Designing a minibinder against a bacterial 8-oxo-dGTP diphosphatase

The binder covered a patch of β-strands on the target, a bacterial 8-oxo-dGTP diphosphatase. Leucine, valine and isoleucine side chains made much of this surface hydrophobic, with polar and charged groups among and around them. The binder, a helical protein of 65 residues, laid its first two helices across the patch.

Target sequence: MQPLIVTAAIIGRAGEILITRRPEGKRQGGLWEFPGGKLEGGESPAACLCREIREELDLAIRVDTLFDVVHHRYEWGAVLLLAYRCTPLSATIRNLQVAEHRWVPPEALAGFPFLAADLPLLVRLSQPPAHESSR

Starting binder sequence: MSLERFAEFARELRESGVIDSEQWDELLELAIKIVQGSGPEREKARAKLNEIMPAIIRKAREQAQ

Computed backbone of the complex, before any changes:
């Protein structure tokens, strides 16, 4: 059975990363995540992220580079999480489909209760870049 | 090979330096098109993957020696 393909945006601004809290009425409500969503048929991951982030937050982004890929198995099935570094292109954020948003420095991320699938991203964000496009 | 196993393989190639970030992104996008696409899109992605993978595999083997 193929995993569910999910995209996530690591949106950076001034040394901080955007995180969002899931609405209480949803599965795992109240937990934090990097915003994004399921890949729809025919979409590239970048197109998916731009669509999802605008729908959830009314935020325009540029999708920059693939940051990490996480394979996670839940009781109900497997998820393949594709995480991309992104740059915000607009200033205003609206909580359209999220309970809350925060700009958080990477070292503070561990203080938030995250979805299990996102935890490897927190670990990688706390590490110095080895092969990322830094110059 | 399943999508998740291919994704893990590509991640390892990136971590080991066999591929760069642009190649990593390309491999993942091709794999997704092969899995979710249909008809000509899938065939083009498969052909492109077959075109680029041999050089990547050779480099991986050379680094393992």
């Amino acid at each position: 059975m193929q995993p569910l393909i999910v995209t996530a945006a690591i949106i950076g601004r001034a040394g901080e990363i955007l995180i969002t809290r899931r609405p209480e009425g949803k599965r795992q409500g109240g937990l934090w995540e990097f915003p994004g969503g399921k890949l729809e048929g025919g979409e590239s991951p970048a197109a998916c992220l731009c669509r999802e982030i605008r729908e959830e937050l009314d935020l325009a982004i540029r999708v920059d580079t693939l940051f990490d890929v996480v394979h996670h198995r839940y009781e109900w099935g497997a998820v393949l999480l594709l995480a991309y570094r992104c740059t915000p292109l607009s200033a205003t954020i609206r909580n359209l489909q999220v309970a809350e948003h925060r700009w958080v420095p990477p070292e503070a991320l561990a203080g938030f209760p995250f979805l299990a699938a996102d935890l490897p991203l927190l670990v990688r964000l706390s590490q110095p870049p080895a092969h990322e496009s830094s110059r | 090979m399943s999508l998740e196993r291919f994704a893990e393989f590509a991640r390892e190639l990136r971590e080991s330096g066999v591929i760069d970030s642009e190649q990593w992104d390309e491999l993942l996008e091709l794999a997704i098109k092969i899995v979710q696409g249909s008809g000509p899109e899938r065939e083009k992605a498969r052909a492109k993957l077959n075109e680029i993978m041999p050089a990547i595999i050779r480099k991986a083997r050379e680094q393992a020696q």

Every structure and every effect on binding described here was predicted by computation, not measured. Each step made one or more changes to the incumbent, meaning the best design so far, and was judged against it. Changed residues always belonged to the binder.

1. Arg11→Lys altered a helix 1 residue that formed a salt bridge with the target's Asp68 but lay near its positively charged Arg124. Predicted affinity rose, and the variant became the incumbent. Lys11 kept the salt bridge and added a hydrogen bond to the backbone of target Val69, while binder Leu3 gained contact with target Pro3. Arg124 remained close, so the benefit probably came from a better fit of the shorter side chain more than from relief of repulsion.

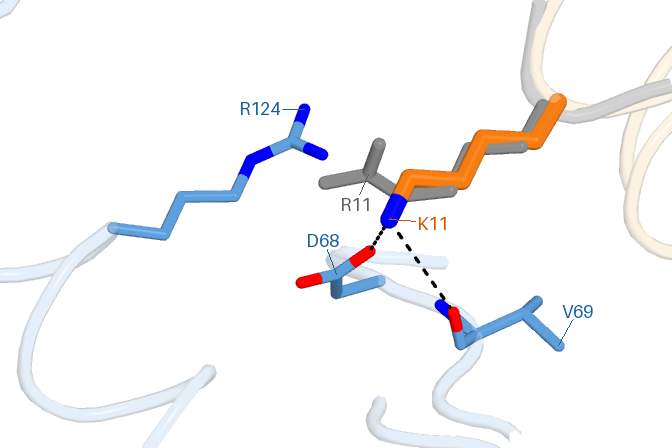
Arg11→Lys, with the old side chain in gray, the new one in orange, and target Asp68, Val69 and Arg124 in blue. Here and below, any dashes link polar atoms that lie close in one sampled model; only those that persist from model to model count as bonds in the text.

2. Ala7→Lys, Glu8→Gln and Val35→Ile came together. In helix 1, Ala7 rested on target Leu80 and Glu8 grazed target His71; in helix 2, Val35 touched target Gln2. Predicted affinity fell sharply, and the changes were dropped. The variant could not be placed reliably on the target. A long, charged lysine may have been unable to fit where alanine met a leucine, although that change was not tested alone.

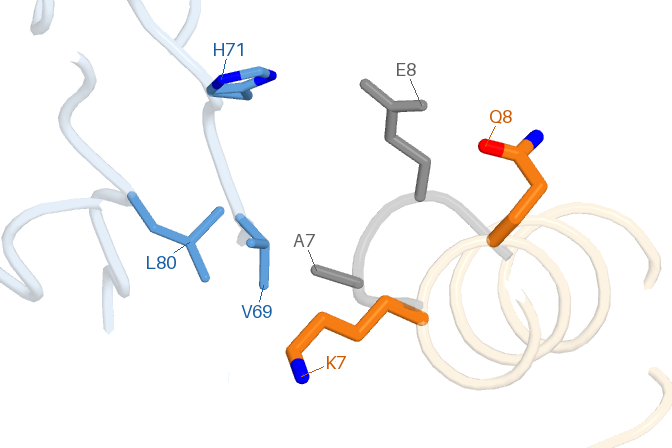
Glu8→Gln and Ala7→Lys, with target Val69, His71 and Leu80.

3. Glu29→His and Val35→Ala changed two helix 2 residues, which lay against the target's Pro45 and Gln2, respectively. The pair raised predicted affinity and was carried forward. His29 sat against target Ser44, the backbone of Ala35 hydrogen-bonded to Gln2, and binder Asp25 gained contact with target Tyr84. The helix may have settled more snugly, but the credit could not be divided between the changes.

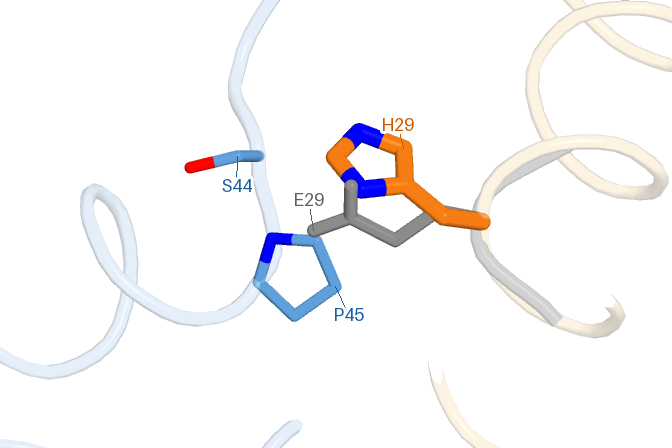
Glu29→His, with target Ser44 and Pro45.

4. Glu4→Pro was paired with Trp24→Phe. Glu4, early in helix 1, touched the target's Pro3 and His71, while Trp24 in helix 2 spanned its Leu66, Phe67, Asp68 and Val69. A large fall in predicted affinity left the incumbent in place. Pro4 kept the same partners, but Phe24 reached only Leu66 and Val69. Binder Arg14 gained hydrogen bonds to the target backbone, though it also approached the like charge of target Arg124. Reduced coverage by the smaller ring was a plausible cause, and proline may also have disturbed the helix.

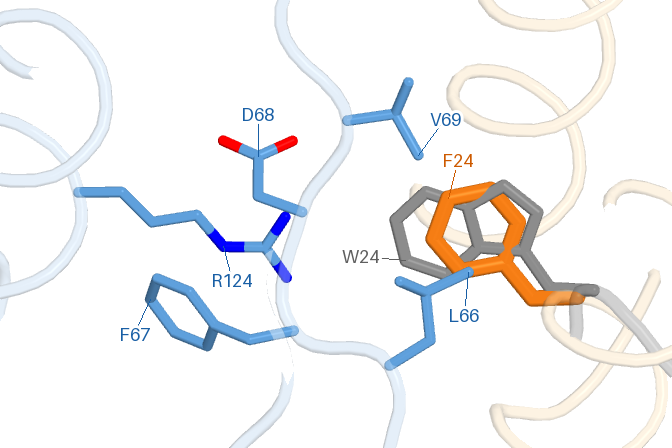
Trp24→Phe, with target Leu66, Phe67, Asp68, Val69 and Arg124.

5. Trp24→His changed the same tryptophan, alongside Gln36→Tyr at a helix 2 position that only brushed the target's Gln2, Pro3, Ile5 and Leu39. Predicted affinity fell steeply, and neither change was kept. No dependable binding arrangement emerged. Histidine, smaller and more polar than tryptophan, probably made a poor cover for the target's Leu66 and Val69, though the tyrosine may have contributed.

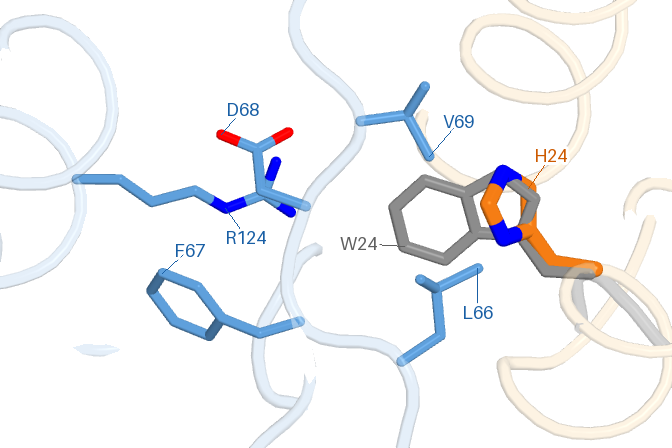
Trp24→His, with target Leu66, Phe67, Asp68, Val69 and Arg124.

6. Glu8→Phe, on its own, replaced a side chain in marginal contact with target His71. Predicted affinity fell, so the incumbent stood. Phe8 found no stable partner on the target. In this pose, the change apparently traded a well-solvated charge for an exposed hydrophobic ring and earned no packing in return.

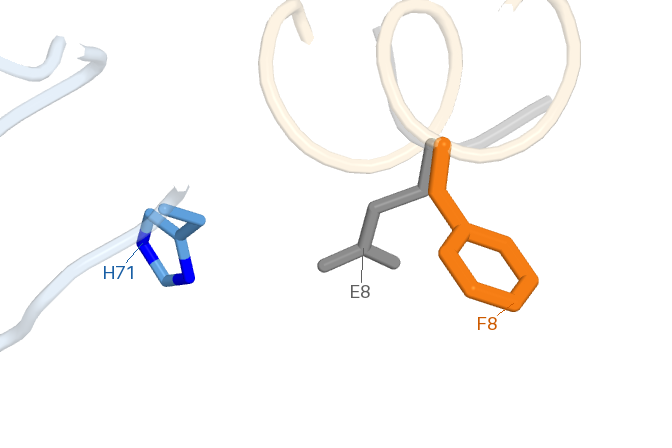
Glu8→Phe, with target His71.

7. Glu4→Lys reversed the charge beside the target's Pro3 and His71, and Ile32→Thr altered a helix 2 residue nestled against its Ile5 and Leu39. Predicted affinity fell far below the incumbent's. The binder's position on the target became uncertain. Small, polar threonine would be expected to suit those aliphatic partners poorly, but its effect could not be separated from the charge reversal.

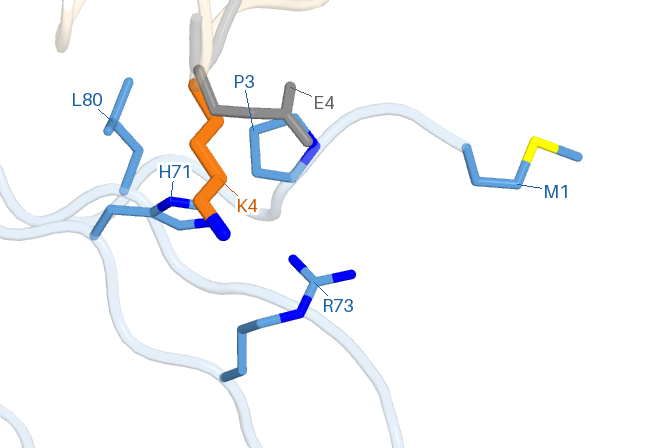
Glu4→Lys, with target Met1, Pro3, His71, Arg73 and Leu80.

8. This step combined Asp20→Ile, Asp25→Leu and His29→Ser. Asp20, in the loop before helix 2, touched target Arg135; Asp25 lay against target Tyr84 and hydrogen-bonded to it; His29 met target Ser44. The set was discarded after a large fall in predicted affinity. With no trustworthy model of the complex, the cause stayed unclear. Leucine could not have kept the side-chain hydrogen bond to Tyr84, which may have been part of it.

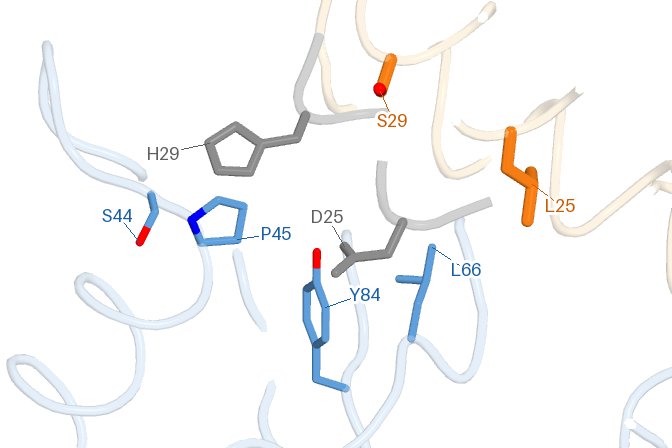
Asp25→Leu and His29→Ser, with target Ser44, Pro45, Leu66 and Tyr84.

9. Asp25→Tyr, His29→Glu and Gln36→Tyr all lay along helix 2, where the old residues respectively bonded to target Tyr84, touched target Ser44, and skimmed the target's N-terminal segment and Leu39. Predicted affinity fell a long way, and the incumbent remained. The binder shifted: Tyr25 made only glancing contacts, Glu29 met target Leu66, and Tyr36 lay on target Leu39 and Pro45. Binder Lys11 lost its hydrogen bond to target Val69, and binder Ile32 left target Ile5. The bulky rings may have pushed the binder off its established contacts.

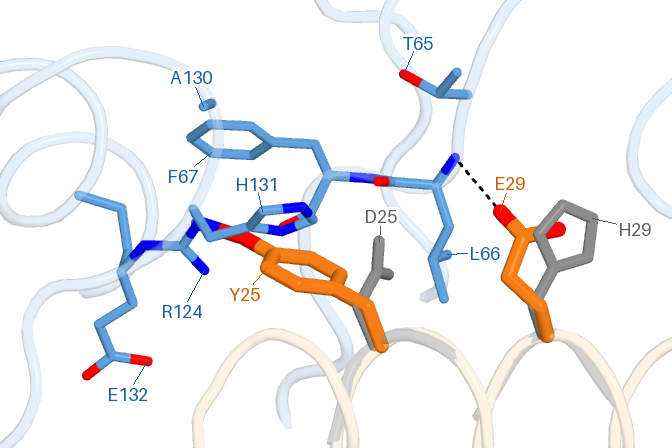
Asp25→Tyr and His29→Glu, with target residues including Thr65, Leu66, Phe67 and Arg124.

10. Lys11→Gln, Asp25→Glu and Gln36→His changed the partner of target Asp68 and Val69, the partner of target Tyr84, and a loose neighbor of target Leu39. Predicted affinity fell heavily, and none was retained. Gln11 hardly reached Asp68, and Glu25 moved to target Leu66, bonding to its backbone. His36 touched the target's Leu39 and Gly41 and bonded to the backbone of its Glu40. The lost salt bridge at position 11 may have outweighed these additions, a reminder that new contacts need not mean a better design.

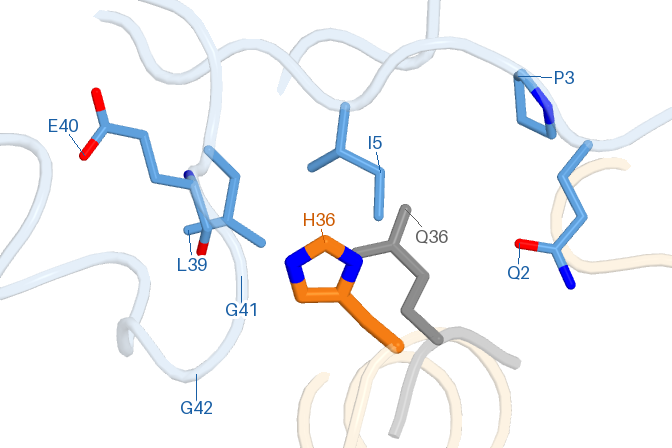
Gln36→His, with target residues including Leu39, Glu40 and Gly41.

11. Trp24→Leu and Asp25→Lys replaced neighbors that covered the target's strand from Leu66 to Val69 and bonded to its Tyr84. The result was a steep fall in predicted affinity, and the incumbent held. Both new side chains touched only Leu66. Helix 1 gained contacts, including a salt bridge from binder Arg14 to target Asp68, but these apparently could not replace the broad ring and the bond to Tyr84.

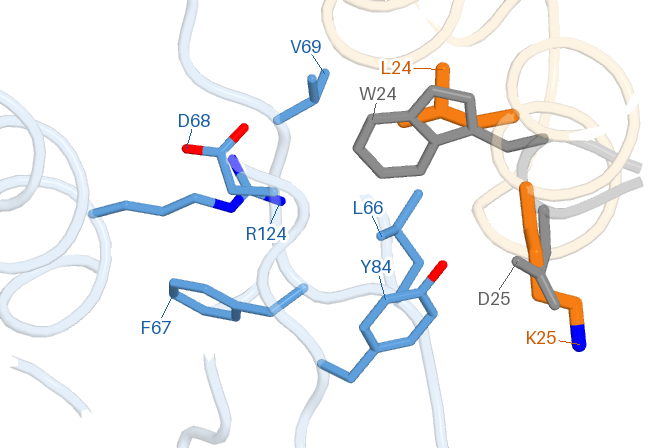
Trp24→Leu and Asp25→Lys, with target Leu66 through Val69, Tyr84 and Arg124.

12. His29→Met exchanged the ring beside target Ser44 for a flexible, nonpolar chain. Predicted affinity was essentially unchanged, and His29 stayed. Met29 leaned on target Pro45. The binder's Leu28 and Gln36 gained contacts with the target's Val69 and Pro3, while binder Leu3 left target Ile5 and binder Lys11 lost its bond to Val69. Gains and losses seemed to cancel.

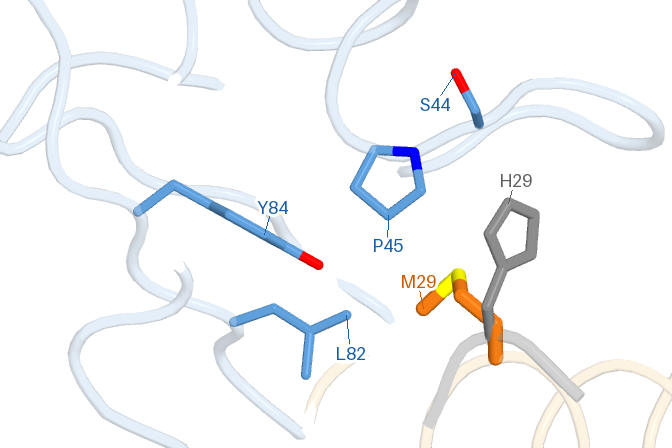
His29→Met, with target Ser44, Pro45, Leu82 and Tyr84.

13. Asp25→Glu lengthened the side chain bonded to target Tyr84 by one methylene group. Predicted affinity fell, and aspartate was retained. Glu25 still touched Tyr84 but no longer hydrogen-bonded to it. Because the charge was the same, this single change suggested that the reach and geometry of the carboxylate mattered.

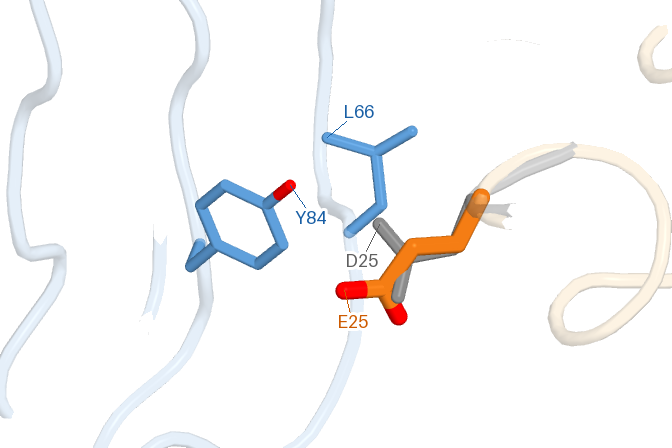
Asp25→Glu, with target Leu66 and Tyr84.

14. Lys11→Glu came with Ala35→Ile and Gln36→His. Lys11 held the salt bridge to target Asp68, Ala35 bonded through its backbone to target Gln2, and Gln36 made faint contacts nearby. Predicted affinity fell sharply, and all three were set aside. No convincing pose was found. Placing a negative charge beside Asp68 was a likely cause, even with target Arg124 close by, though the other changes could have added to the loss.

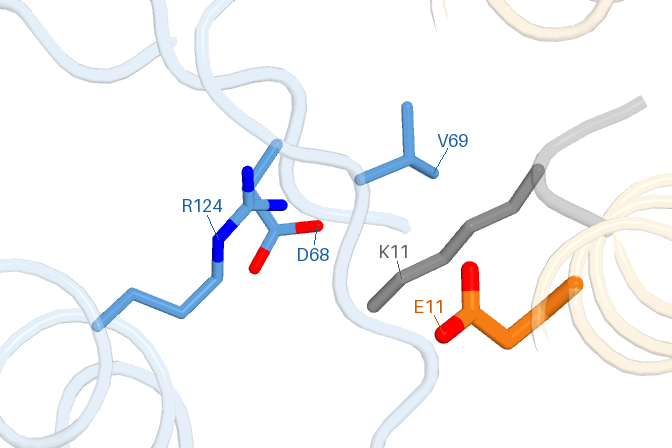
Lys11→Glu, with target Asp68, Val69 and Arg124.

15. Glu8→Phe was combined with Ser21→Leu and Ile57→Glu. Glu8 grazed target His71, while Ser21 at the start of helix 2 and Ile57 in helix 3 had no lasting target contact. Predicted affinity rose, and all three entered the incumbent. In a shifted pose, Leu21 lay against the target's Val63, Thr65 and Tyr84, Phe8 covered its Val69 and His71, and Glu57 stayed off the interface. The binder's Lys11 and Arg14 gained packing against target Leu66, though Lys11 gave up its hydrogen bond to Val69. Since Phe8 alone had lowered predicted affinity, its value appeared to depend on context. Leu21 may have favored a pose that gave the ring a place to sit, but no variant isolated it.

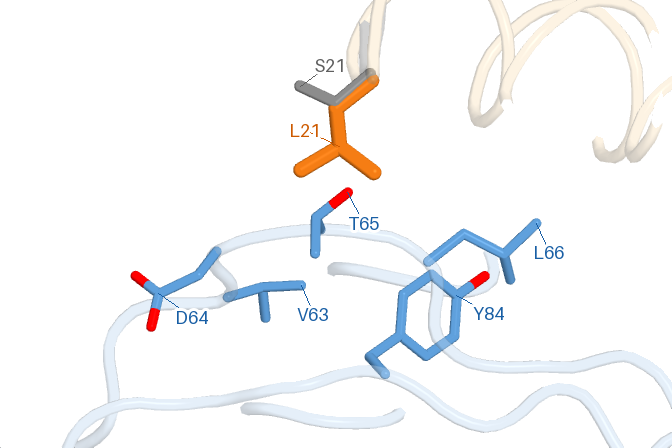
Ser21→Leu, with target Val63, Asp64, Thr65, Leu66 and Tyr84.

16. Trp24→Leu and Asp25→Val changed residues whose partners had shifted with the pose. Trp24 now covered the target's Leu66 and Val69 and hydrogen-bonded to its Tyr84, while Asp25 bonded to its Ser44 and the backbone of its Ala46. Predicted affinity fell greatly, leaving the incumbent as it was. The complex could not be modelled with confidence. Neither aliphatic side chain could supply those hydrogen bonds, which probably compounded the loss of the large ring.

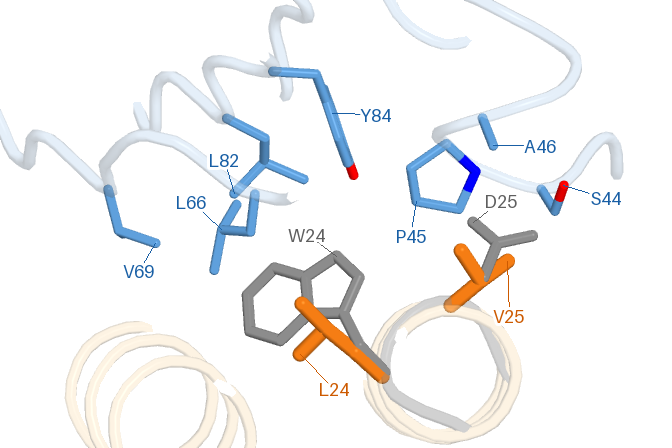
Asp25→Val and Trp24→Leu, with target residues including Ser44, Ala46, Leu66, Val69 and Tyr84.

17. Lys11→Tyr replaced a residue that lay along the target's Leu66 and Val69 and paired with its Asp68. This change brought a large fall in predicted affinity and was not kept. Tyr11 lay instead against the target's Val69, Val70, His71 and Leu80, and the binder moved. The binder's Leu3 and Ala7 lost Leu80, and its Glu4 lost His71. The ring seemed both to forfeit the salt bridge and to displace helix 1, for which new contacts near the target's N-terminus did not compensate.

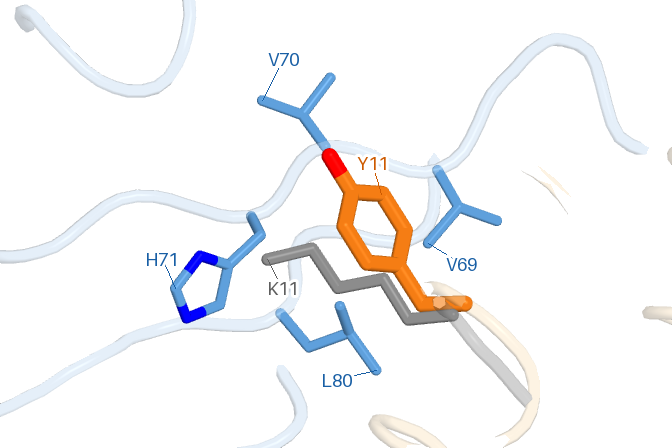
Lys11→Tyr, with target Val69, Val70, His71 and Leu80.

The best design overall came from step 15. It carried Glu8→Phe, Arg11→Lys, Ser21→Leu, Glu29→His, Val35→Ala and Ile57→Glu. Its predicted affinity was far above that of the starting design, and its interface was modelled with confidence.

Final binder sequence: MSLERFAFFAKELRESGVIDLEQWDELLHLAIKIAQGSGPEREKARAKLNEIMPAIERKAREQAQ

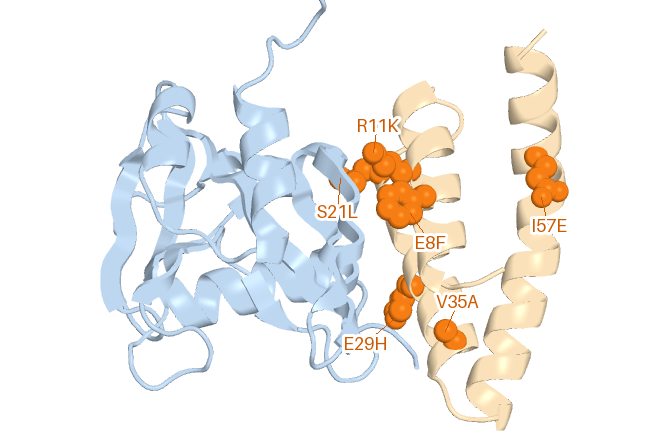
The final complex, with the target in pale blue, the binder in pale orange, and side chains that differ from the start as orange spheres.

The predictions favored an interface built around binder positions 11, 24 and 25. Position 11 called for a positive charge facing target Asp68, with lysine preferred to arginine. Position 24 called for tryptophan, broad enough to cover the target's Leu66 and Val69 and able to bond to its Tyr84; every variant with a smaller residue there fared far worse, although each carried another change. Position 25 favored the short, hydrogen-bonding aspartate even over glutamate.

Around these, the favored design matched hydrophobic side chains to the target's strands: binder Leu3 and a small Ala7 on target Leu80, binder Ile32 on target Ile5 and Leu39, and, introduced together, binder Leu21 near target Val63 and binder Phe8 on target Val69 and His71. Position 29 accepted histidine or methionine about equally. The predictions argued against removing or reversing the charge at 11, shrinking 24, lengthening 25, or adding a hydrophobic ring with nothing to rest on. More tentatively, because the changes came in groups, they also disfavored a long, charged residue at 7 and a polar one at 32.